The starting design is an antibody Fv set against the bacterial ferric uptake regulation protein. All structures and outcomes here are computed predictions rather than measurements.

Target: MHQEKEQLSHPEIEKRLIDAGVQPTAQRIAICRYILCEADHPTADEIKKWADRYFPKMSLATVYNTLKTLVDAGIIQEFKFPHSDSAVYDCNTDVHYHFLDEKTGQLHDVEPESVNLSVKLREEFKINGVQVLLRGTKK

Starting design, numbered sequentially along each chain: VH: QITLKESGPTLVKPTQTLTLTCTFSGFSDELNGISGSWIRQPPGKALEWLALIAQRNRKNNNPSLKSRLTVTKDTSKNQVVLTMTNMDPVDTATYYCARLFGFYYLDYWGQGTLVTVSS VL: DIQMTQSPSSLSTSVGDRVTITCRASQGISIVLAWYQQKPGKAPKLLIYEISLLQSGVASRFSGSGSGTDFTFTISSLQPEDVATYFCQQGYSNVWTFGQGTKLEIK

Folding the sequences together gives this model.
Amino acid sequence: MHQEKEQLSHPEIEKRLIDAGVQPTAQRIAICRYILCEADHPTADEIKKWADRYFPKMSLATVYNTLKTLVDAGIIQEFKFPHSDSAVYDCNTDVHYHFLDEKTGQLHDVEPESVNLSVKLREEFKINGVQVLLRGTKK
Amino acid sequence: QITLKESGPTLVKPTQTLTLTCTFSGFSDELNGISGSWIRQPPGKALEWLALIAQRNRKNNNPSLKSRLTVTKDTSKNQVVLTMTNMDPVDTATYYCARLFGFYYLDYWGQGTLVTVSS
Amino acid sequence: DIQMTQSPSSLSTSVGDRVTITCRASQGISIVLAWYQQKPGKAPKLLIYEISLLQSGVASRFSGSGSGTDFTFTISSLQPEDVATYFCQQGYSNVWTFGQGTKLEIK
């Protein structure tokens, strides 16, 4: 009935990195663990602020380089919305869409099955991806 | 200036259920992320980790005690609660609560409470 | 479970001496190792985490090193207030374990 999620262990995170072909350094494990287990659509600045408690010499440049590595490996996704100053990072790498609650600024995941999208383009276009952002308020 | 304090009974009879409460105070950080662990130390023996509850209510229990342990938290009261069923005299120990730090470590500990299990 | 074995079990030395305590894990634990100090009648205090990172407010005479299964805790110059029992701890697996402790005394 209640499915209690276990805290991911160090070797479980390490295995995810190795399976994706990423060398599991301490910094990569720490950032990956934060995004997978604690954060909700964090920005690089929010990740840096969290990391300052544990890795005082980790620069913001190191955070960005780590995030690029994790995105390139498919472990996390990066989203940048049209009017946002900063990208957000998401551990849900399945195809999905977002709802922006404009009252709070919070993003919510939306299953693709909840959105009926029809695309009509001339055949000269090759579509490599689709993103949908719904904007409104959550009641 | 962060402090943790254990509260609960100090004497429990065999077969009874122990409930211990850990109260967190003195935080300057957001309190919705309370994360705690329970550890015990039998007299003159090594520390034994019991359970943890992390952010987003992720949990782990020591599998040697898994069916006996329940860990919960109440963020409105800044509390982490341990429930341990079917107490036995071998469970006599000082019980500590501690705050999770960096997912794997314990940076602030309570003073501990001695729980004696006897008839 | 991962067993954490400390050596020595007790140690008596003089103020100003260099103190070394070792901890061996029964299997690899990567970097997920901490050292705690416990004074008599008190709760443990975190000194070092991730092998070598000093916790805030901990004196620089404390240090840690090691990798894999073999880890070392060092006090560069022993002070009177360092009389305590020291424990290592692994947080690598889902079952956290502590070393049995090393009791440090001053001659």
């Amino acid at each position: 009935m209640h499915q209690e999620k276990e805290q991911l262990s160090h070797p479980e995170i390490e295995k995810r990195l190795i399976d994706a072909g990423v060398q599991p350094t301490a910094q990569r494990i720490a950032i990956c663990r934060y995004i997978l287990c604690e954060a909700d659509h964090p920005t690089a600045d929010e990740i840096k602020k969290w990391a300052d408690r544990y890795f005082p010499k980790m620069s913001l440049a190191t955070v960005y380089n780590t995030l690029k590595t994790l995105v390139d490996a498919g472990i996390i996704q990066e989203f940048k919305f049209p009017h946002s100053d900063s990208a957000v990072y998401d551990c849900n790498t399945d195809v999905h869409y977002h709802f922006l609650d404009e009252k709070t600024g919070q993003l919510h995941d939306v299953e693709p099955e909840s959105v009926n999208l029809s695309v009509k383009l001339r055949e000269e276009f090759k579509i490599n991806g689709v993103q949908v952002l719904l904007r409104g308020t959550k009641k | 200036q962060i402090t943790l304090k254990e509260s609960g009974p100090t004497l429990v009879k065999p077969t009874q259920t122990l409930t211990l409460t850990c109260t967190f105070s003195g935080f300057s950080d957001e309190l919705n992320g309370i994360s705690g662990s329970w550890i015990r130390q039998p007299p003159g023996k090594a520390l034994e980790w019991l359970a943890l509850i992390a952010q987003r209510n992720r949990k782990n229990n020591n599998p040697s005690l898994k069916s006996r342990l329940t860990v919960t938290k109440d963020t409105s009261k800044n509390q982490v609660v341990l429930t341990m069923t079917n107490m036995d005299p071998v469970d006599t120990a000082t019980y500590y609560c501690a705050r999770l730090f960096g997912f794997y470590y314990l940076d602030y500990w309570g003073q501990g409470t001695l729980v004696t299990v006897s008839s | 479970d991962i067993q954490m074995t400390q050596s020595p079990s007790s140690l008596s030395t003089s103020v100003g001496d260099r103190v070394t305590i070792t901890c061996r894990a029964s299997q690899g634990i990567s970097i997920v190792l901490a050292w705690y100090q416990q004074k008599p009648g008190k709760a443990p205090k975190l000194l070092i985490y991730e092998i070598s990172l000093l916790q805030s407010g901990v004196a620089s005479r404390f240090s840690g090193s090691g990798s894999g299964t073999d880890f070392t805790f060092t006090i560069s110059s022993l002070q009177p207030e360092d009389v305590a029992t020291y424990f290592c701890q692994q947080g690598y697996s889902n079952v956290w374990t502590f070393g049995q402790g090393t009791k440090l005394e001053i001659k």

Heavy-chain CDR-H3 lies against the target's helices, with F103 on target R33, Y34, E38 and W50. CDR-H2 follows the target's E4–Q7 loop, while light-chain V32 and Y92 cover target H10. This is the first baseline, and any design that improves on the baseline replaces it.

Does the heavy-chain swap R58S make a stronger binder, a weaker one, or no difference? A weaker one, by prediction. In CDR-H2, arginine hydrogen-bonds to the target's E6 backbone and reaches its C37. Serine does neither, and heavy-chain K59 and N60 lose their bonds to the target's Q7 backbone, which may be the greater cost. R58 stays.

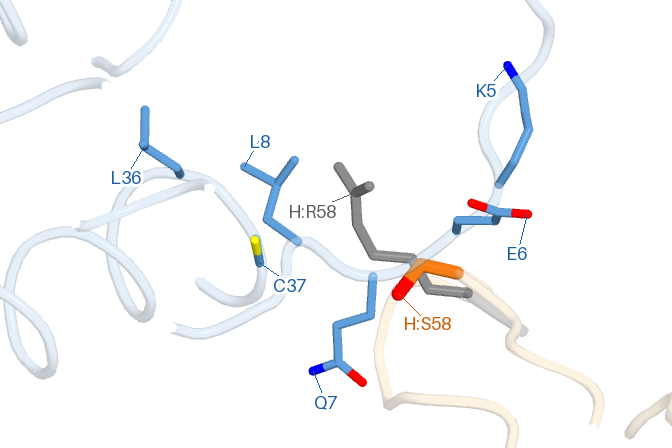
Heavy-chain R58S near target K5, E6, Q7 and C37, with the old side chain gray, the new one orange and the target blue. The close-ups each come from a single predicted structure, whose polar contacts are dashed; a bond that most other predictions lack is treated as absent in the text.

What's the binding verdict on heavy-chain G102Y with light-chain I31S? Favorable: stronger predicted binding. Glycine offers only a backbone hydrogen bond to target Y54, whereas tyrosine nestles against target A30, W50, Y54 and F55. The CDR-L1 swap gives up a faint contact with target A26. Filling the aromatic patch plausibly explains the gain, though neither swap is tested alone. Both enter the baseline.

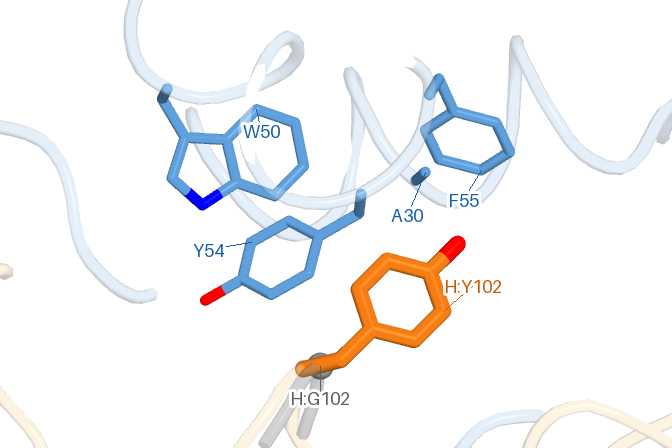
Heavy-chain G102Y with target A30, W50, Y54 and F55.

Do heavy-chain E30D and L31Q favor binding or disfavor it? Neither, the prediction suggests. In CDR-H1, neither acid at position 30 holds a target contact, and glutamine only grazes target R53, as leucine does. The baseline stands.

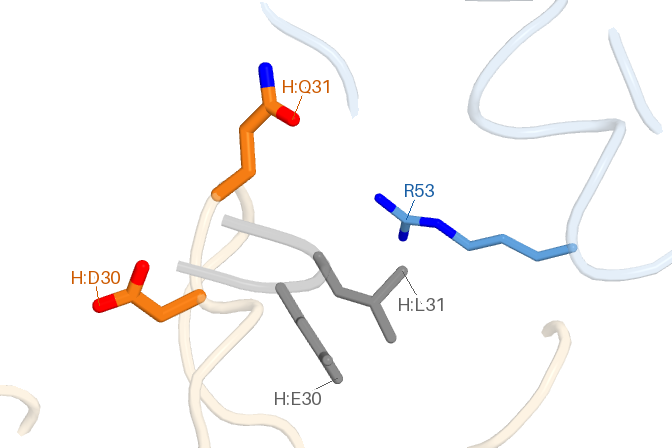
Heavy-chain E30D and L31Q near target R53, with the old binder laid onto the new pose.

Is light-chain Y49M expected to improve, impair or maintain binding? Likely maintain it. This framework tyrosine only brushes target Y54 in the current baseline, and methionine does the same, so the ring seems to add little here. The swap is set aside.

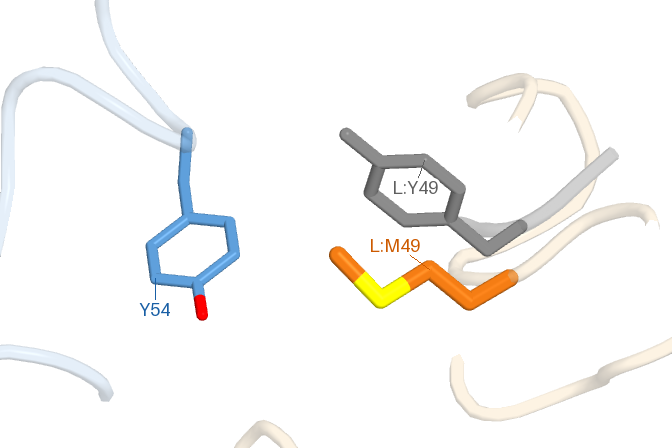
Light-chain Y49M beside target Y54.

Is a design with heavy-chain E30K and F101R a stronger binder, a weaker one, or unchanged? About unchanged, as modelled. Lysine scarcely reaches target E46. In CDR-H3, arginine trades packing against target Y54 for a hydrogen bond to it, and brings a positive charge near target R53. Gains and losses here and in CDR-H2 may cancel. Neither swap is kept.

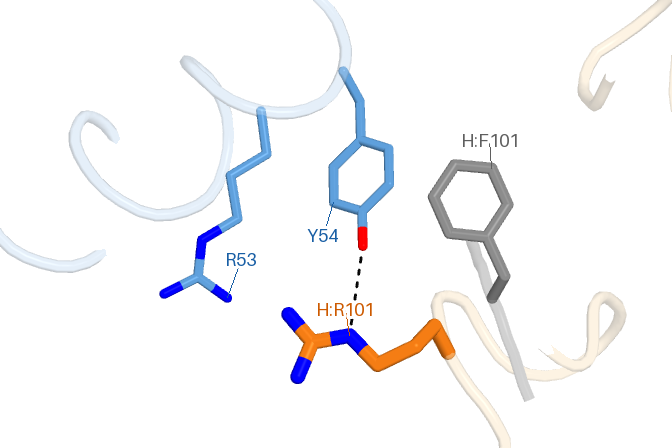
Heavy-chain F101R with target R53 and Y54.

What's the verdict on heavy-chain E30D alone? Indifferent: no real change in predicted binding. The acid shortens by one carbon, and neither version steadily engages the target. E30 remains.

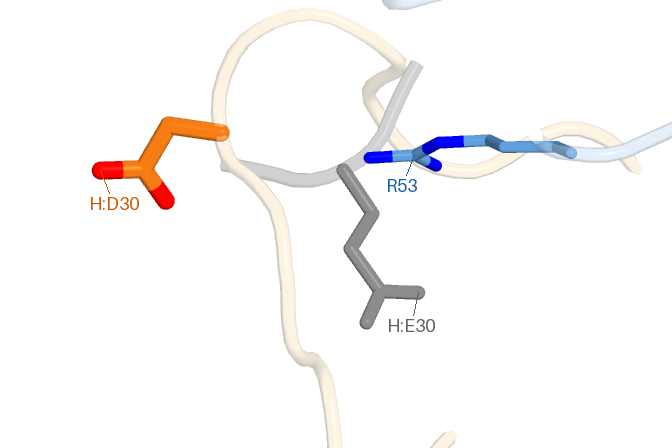
Heavy-chain E30D with target R53.

Do heavy-chain R56Y and Y102N favor binding or disfavor it? They are predicted to disfavor it heavily. In the baseline, R56 rests on target E38 and bonds to the target's A39 backbone, while Y102 fills the aromatic patch. The new design cannot be placed reliably, so its contacts are unknown. Small, polar asparagine may cover that patch poorly, but either swap could be responsible. Both are dropped.

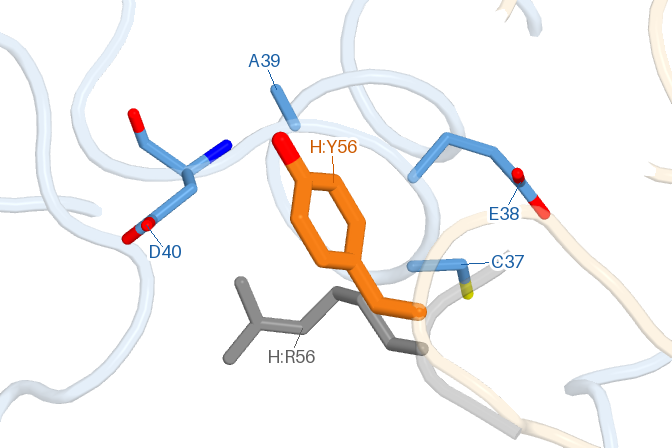
Heavy-chain R56Y with target C37, E38, A39 and D40.

Should heavy-chain L31T improve, impair or maintain binding? It is expected to maintain it. Leucine only skims target R53, and the shorter threonine has no lasting contact, so there appears to be little to lose. The baseline holds.

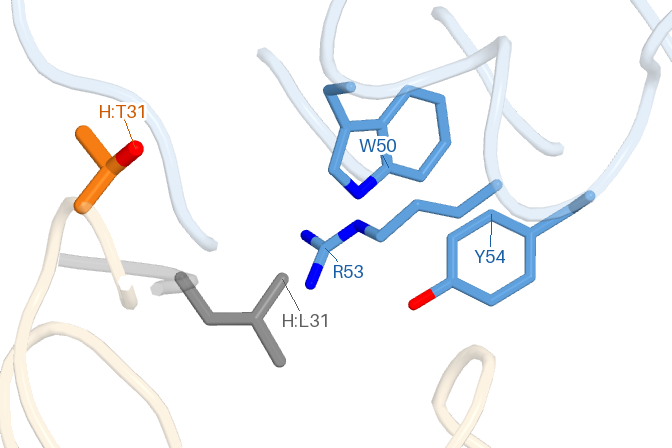
Heavy-chain L31T with target W50, R53 and Y54.

Where does heavy-chain L106S belong: stronger binder, weaker binder or no change? Stronger, by prediction. Neither residue at this CDR-H3 position steadily touches the target, so direct contacts do not explain the gain. Elsewhere, light-chain Y49 and N94 gain hydrogen bonds to the backbones of target Y54 and Q7, and light-chain L53 meets target F55, although heavy-chain K66 loses its salt bridge to target E6. The smaller residue may let the light chain settle differently. This design becomes the baseline.

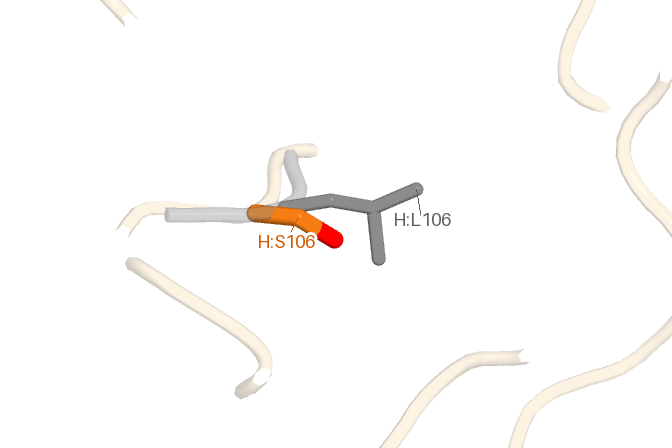
Heavy-chain L106S, with no target residue near enough to draw.

What's the binding verdict on heavy-chain F101D? Unfavorable: weaker predicted binding. Aspartate keeps phenylalanine's contact with target Y54, adding a hydrogen bond to it and a salt bridge to target R53. Meanwhile, light-chain Y49 loses its backbone bond and light-chain L53 leaves target F55. The contacts give no clear cause, but stripping water from a carboxylate may cost more than the new bonds repay. F101 stays.

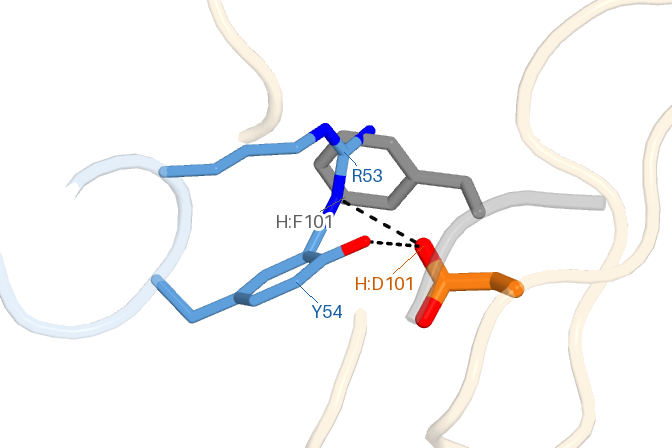
Heavy-chain F101D with target R53 and Y54.

Does light-chain Y49W favor binding or disfavor it? Neither, as computed. Tryptophan still leans on target Y54 but lacks tyrosine's bond to its backbone. Light-chain L53 also parts from target F55, and heavy-chain Y102 from target W50. These contacts seem dispensable here, or the larger ring compensates. The baseline is unchanged.

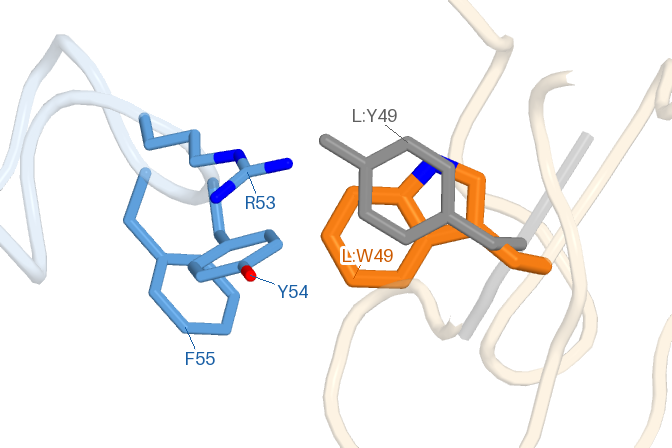
Light-chain Y49W with target R53, Y54 and F55.

Are light-chain L53F and N94F expected to improve, impair or maintain binding? Likely impair it. In CDR-L2, either residue at position 53 touches target F55. In CDR-L3, phenylalanine keeps contact with target S9 and adds target E12, but forfeits asparagine's bond to the target's Q7 backbone. A hydrophobic ring may suit this polar stretch poorly, though the two effects cannot be separated. Neither swap is kept.

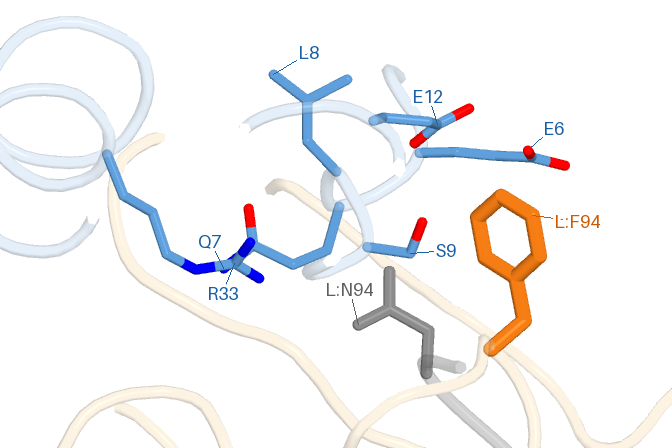
Light-chain N94F with target Q7, S9, E12 and R33.

Does heavy-chain N57D give a stronger binder, a weaker one, or no change? No real change is predicted. This CDR-H2 asparagine grazes target K5, and aspartate grazes target E4 and K5, probably too lightly for its charge to matter. N57 remains.

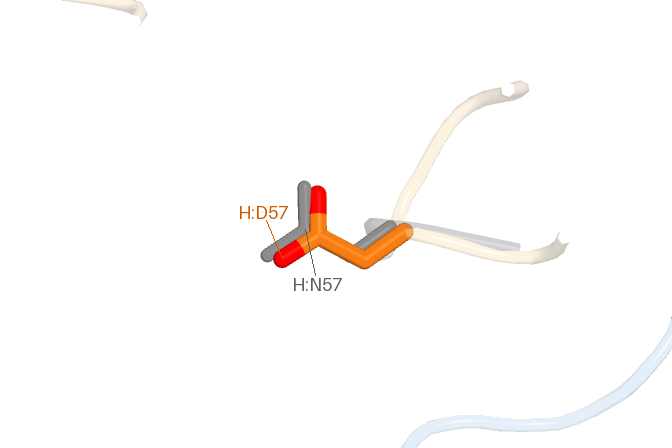
Heavy-chain N57D, with no target residue near enough to draw.

What's the verdict on heavy-chain Y104N? Favorable: binding is modelled as stronger. This CDR-H3 tyrosine lies against target H10 and R33. Asparagine gives up that packing and hydrogen-bonds to R33, while heavy-chain L31 settles onto target R53. A compact amide may be a better partner for the arginine's hydrogen-bond donors than a bulky ring. The swap joins the baseline.

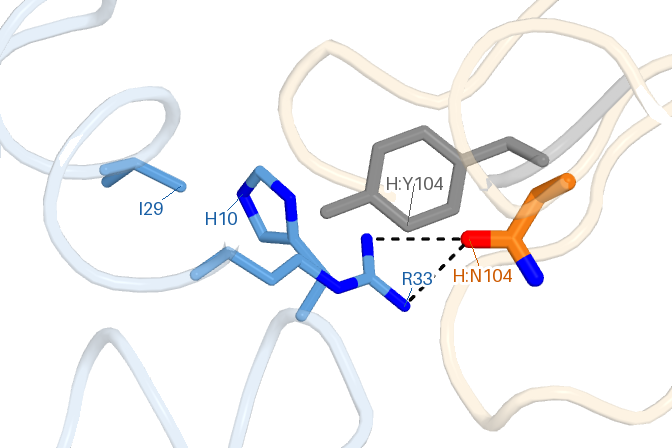
Heavy-chain Y104N with target H10, I29 and R33.

On this baseline, does heavy-chain R58S favor binding or disfavor it? Neither, the prediction now suggests. Serine stays against target E6 and Q7 but loses arginine's bonds to the target's E6 and C37 backbones. The heavy-chain bonds to the target's Q7 backbone, lost when this swap was first made, are already absent, which may explain the milder outcome. R58 is retained.

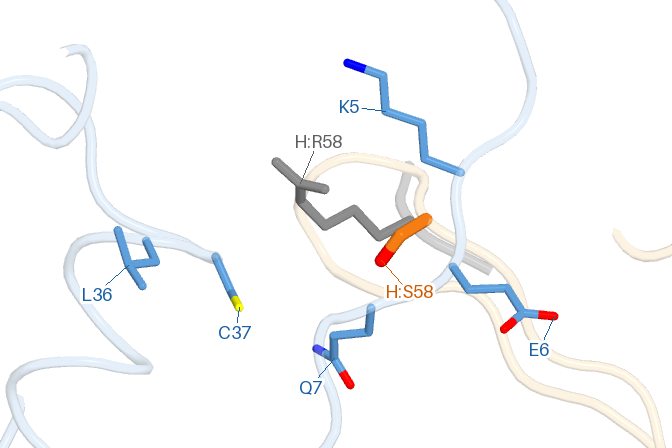
Heavy-chain R58S with target K5, E6, Q7 and C37.

Should heavy-chain K59T with F103R improve, impair or maintain binding? The pair is predicted to impair it severely. In the baseline, K59 forms a salt bridge with target E4, and F103 sits among target R33, E38 and W50. No trustworthy placement emerges for the new design. Replacing a ring with a positive charge beside target R33 is a plausible cause, but is not tested alone. Both swaps are discarded.

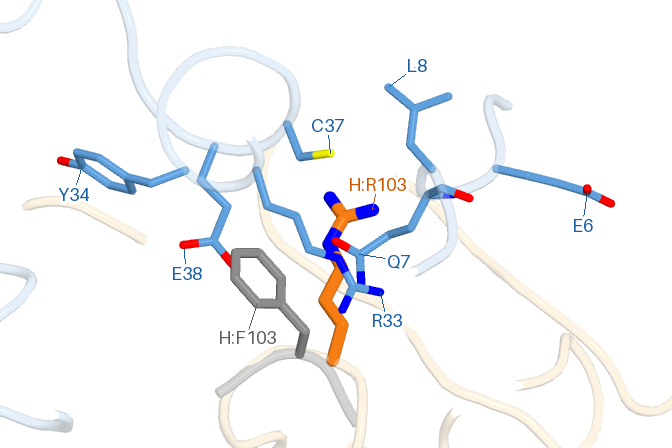
Heavy-chain F103R, laid onto the earlier design's pose, with target R33, Y34, C37 and E38.

Is heavy-chain K59L a stronger binder, a weaker one, or much the same? Much the same, as computed. Leucine loses the salt bridge to target E4 but keeps the backbone-to-backbone bond with target K5, and heavy-chain N60 gains a bond to target Q7. The charge thus appears optional. The baseline stands.

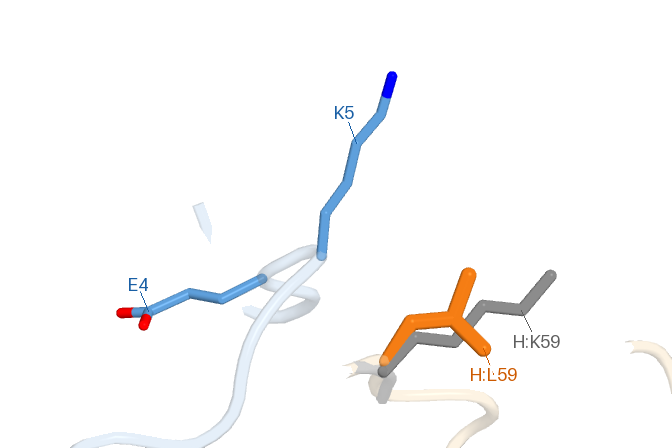
Heavy-chain K59L with target E4 and K5.

The best design carries heavy-chain G102Y, Y104N and L106S with light-chain I31S. It is predicted to bind far better than the start, with a confidently modelled interface.

Its sequence: VH: QITLKESGPTLVKPTQTLTLTCTFSGFSDELNGISGSWIRQPPGKALEWLALIAQRNRKNNNPSLKSRLTVTKDTSKNQVVLTMTNMDPVDTATYYCARLFYFNYSDYWGQGTLVTVSS VL: DIQMTQSPSSLSTSVGDRVTITCRASQGISSVLAWYQQKPGKAPKLLIYEISLLQSGVASRFSGSGSGTDFTFTISSLQPEDVATYFCQQGYSNVWTFGQGTKLEIK

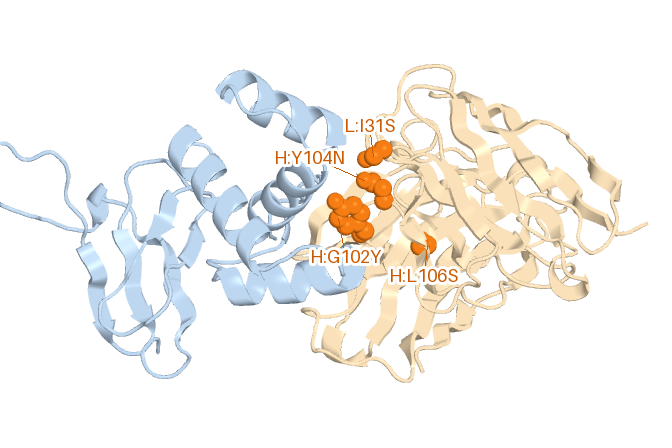
The final complex, with the target pale blue, the binder pale orange and side chains that differ from the start as orange spheres.

Against this target, the predictions favor an aromatic core in CDR-H3: heavy-chain F101 on target Y54, heavy-chain Y102 among target A30, W50, Y54 and F55, and heavy-chain F103 against target R33, E38 and W50. Nearby, they prefer small polar residues, with heavy-chain N104 bonding to target R33 and heavy-chain S106 apparently acting indirectly. Around this core, CDR-H2 and light-chain N94 hold the backbone of the target's N-terminal loop, while light-chain S30 and Y92 engage target H10 and E14.

Heavy-chain positions 30, 31 and 57 and light-chain 49 tolerate the swaps tried, heavy-chain 59 accepts leucine, and the need for heavy-chain R58 depends on the rest of the design. The predictions argue against aspartate at heavy-chain 101, against phenylalanines together at light-chain 53 and 94, and most strongly against the paired swaps that remove the ring from heavy-chain 102 or 103.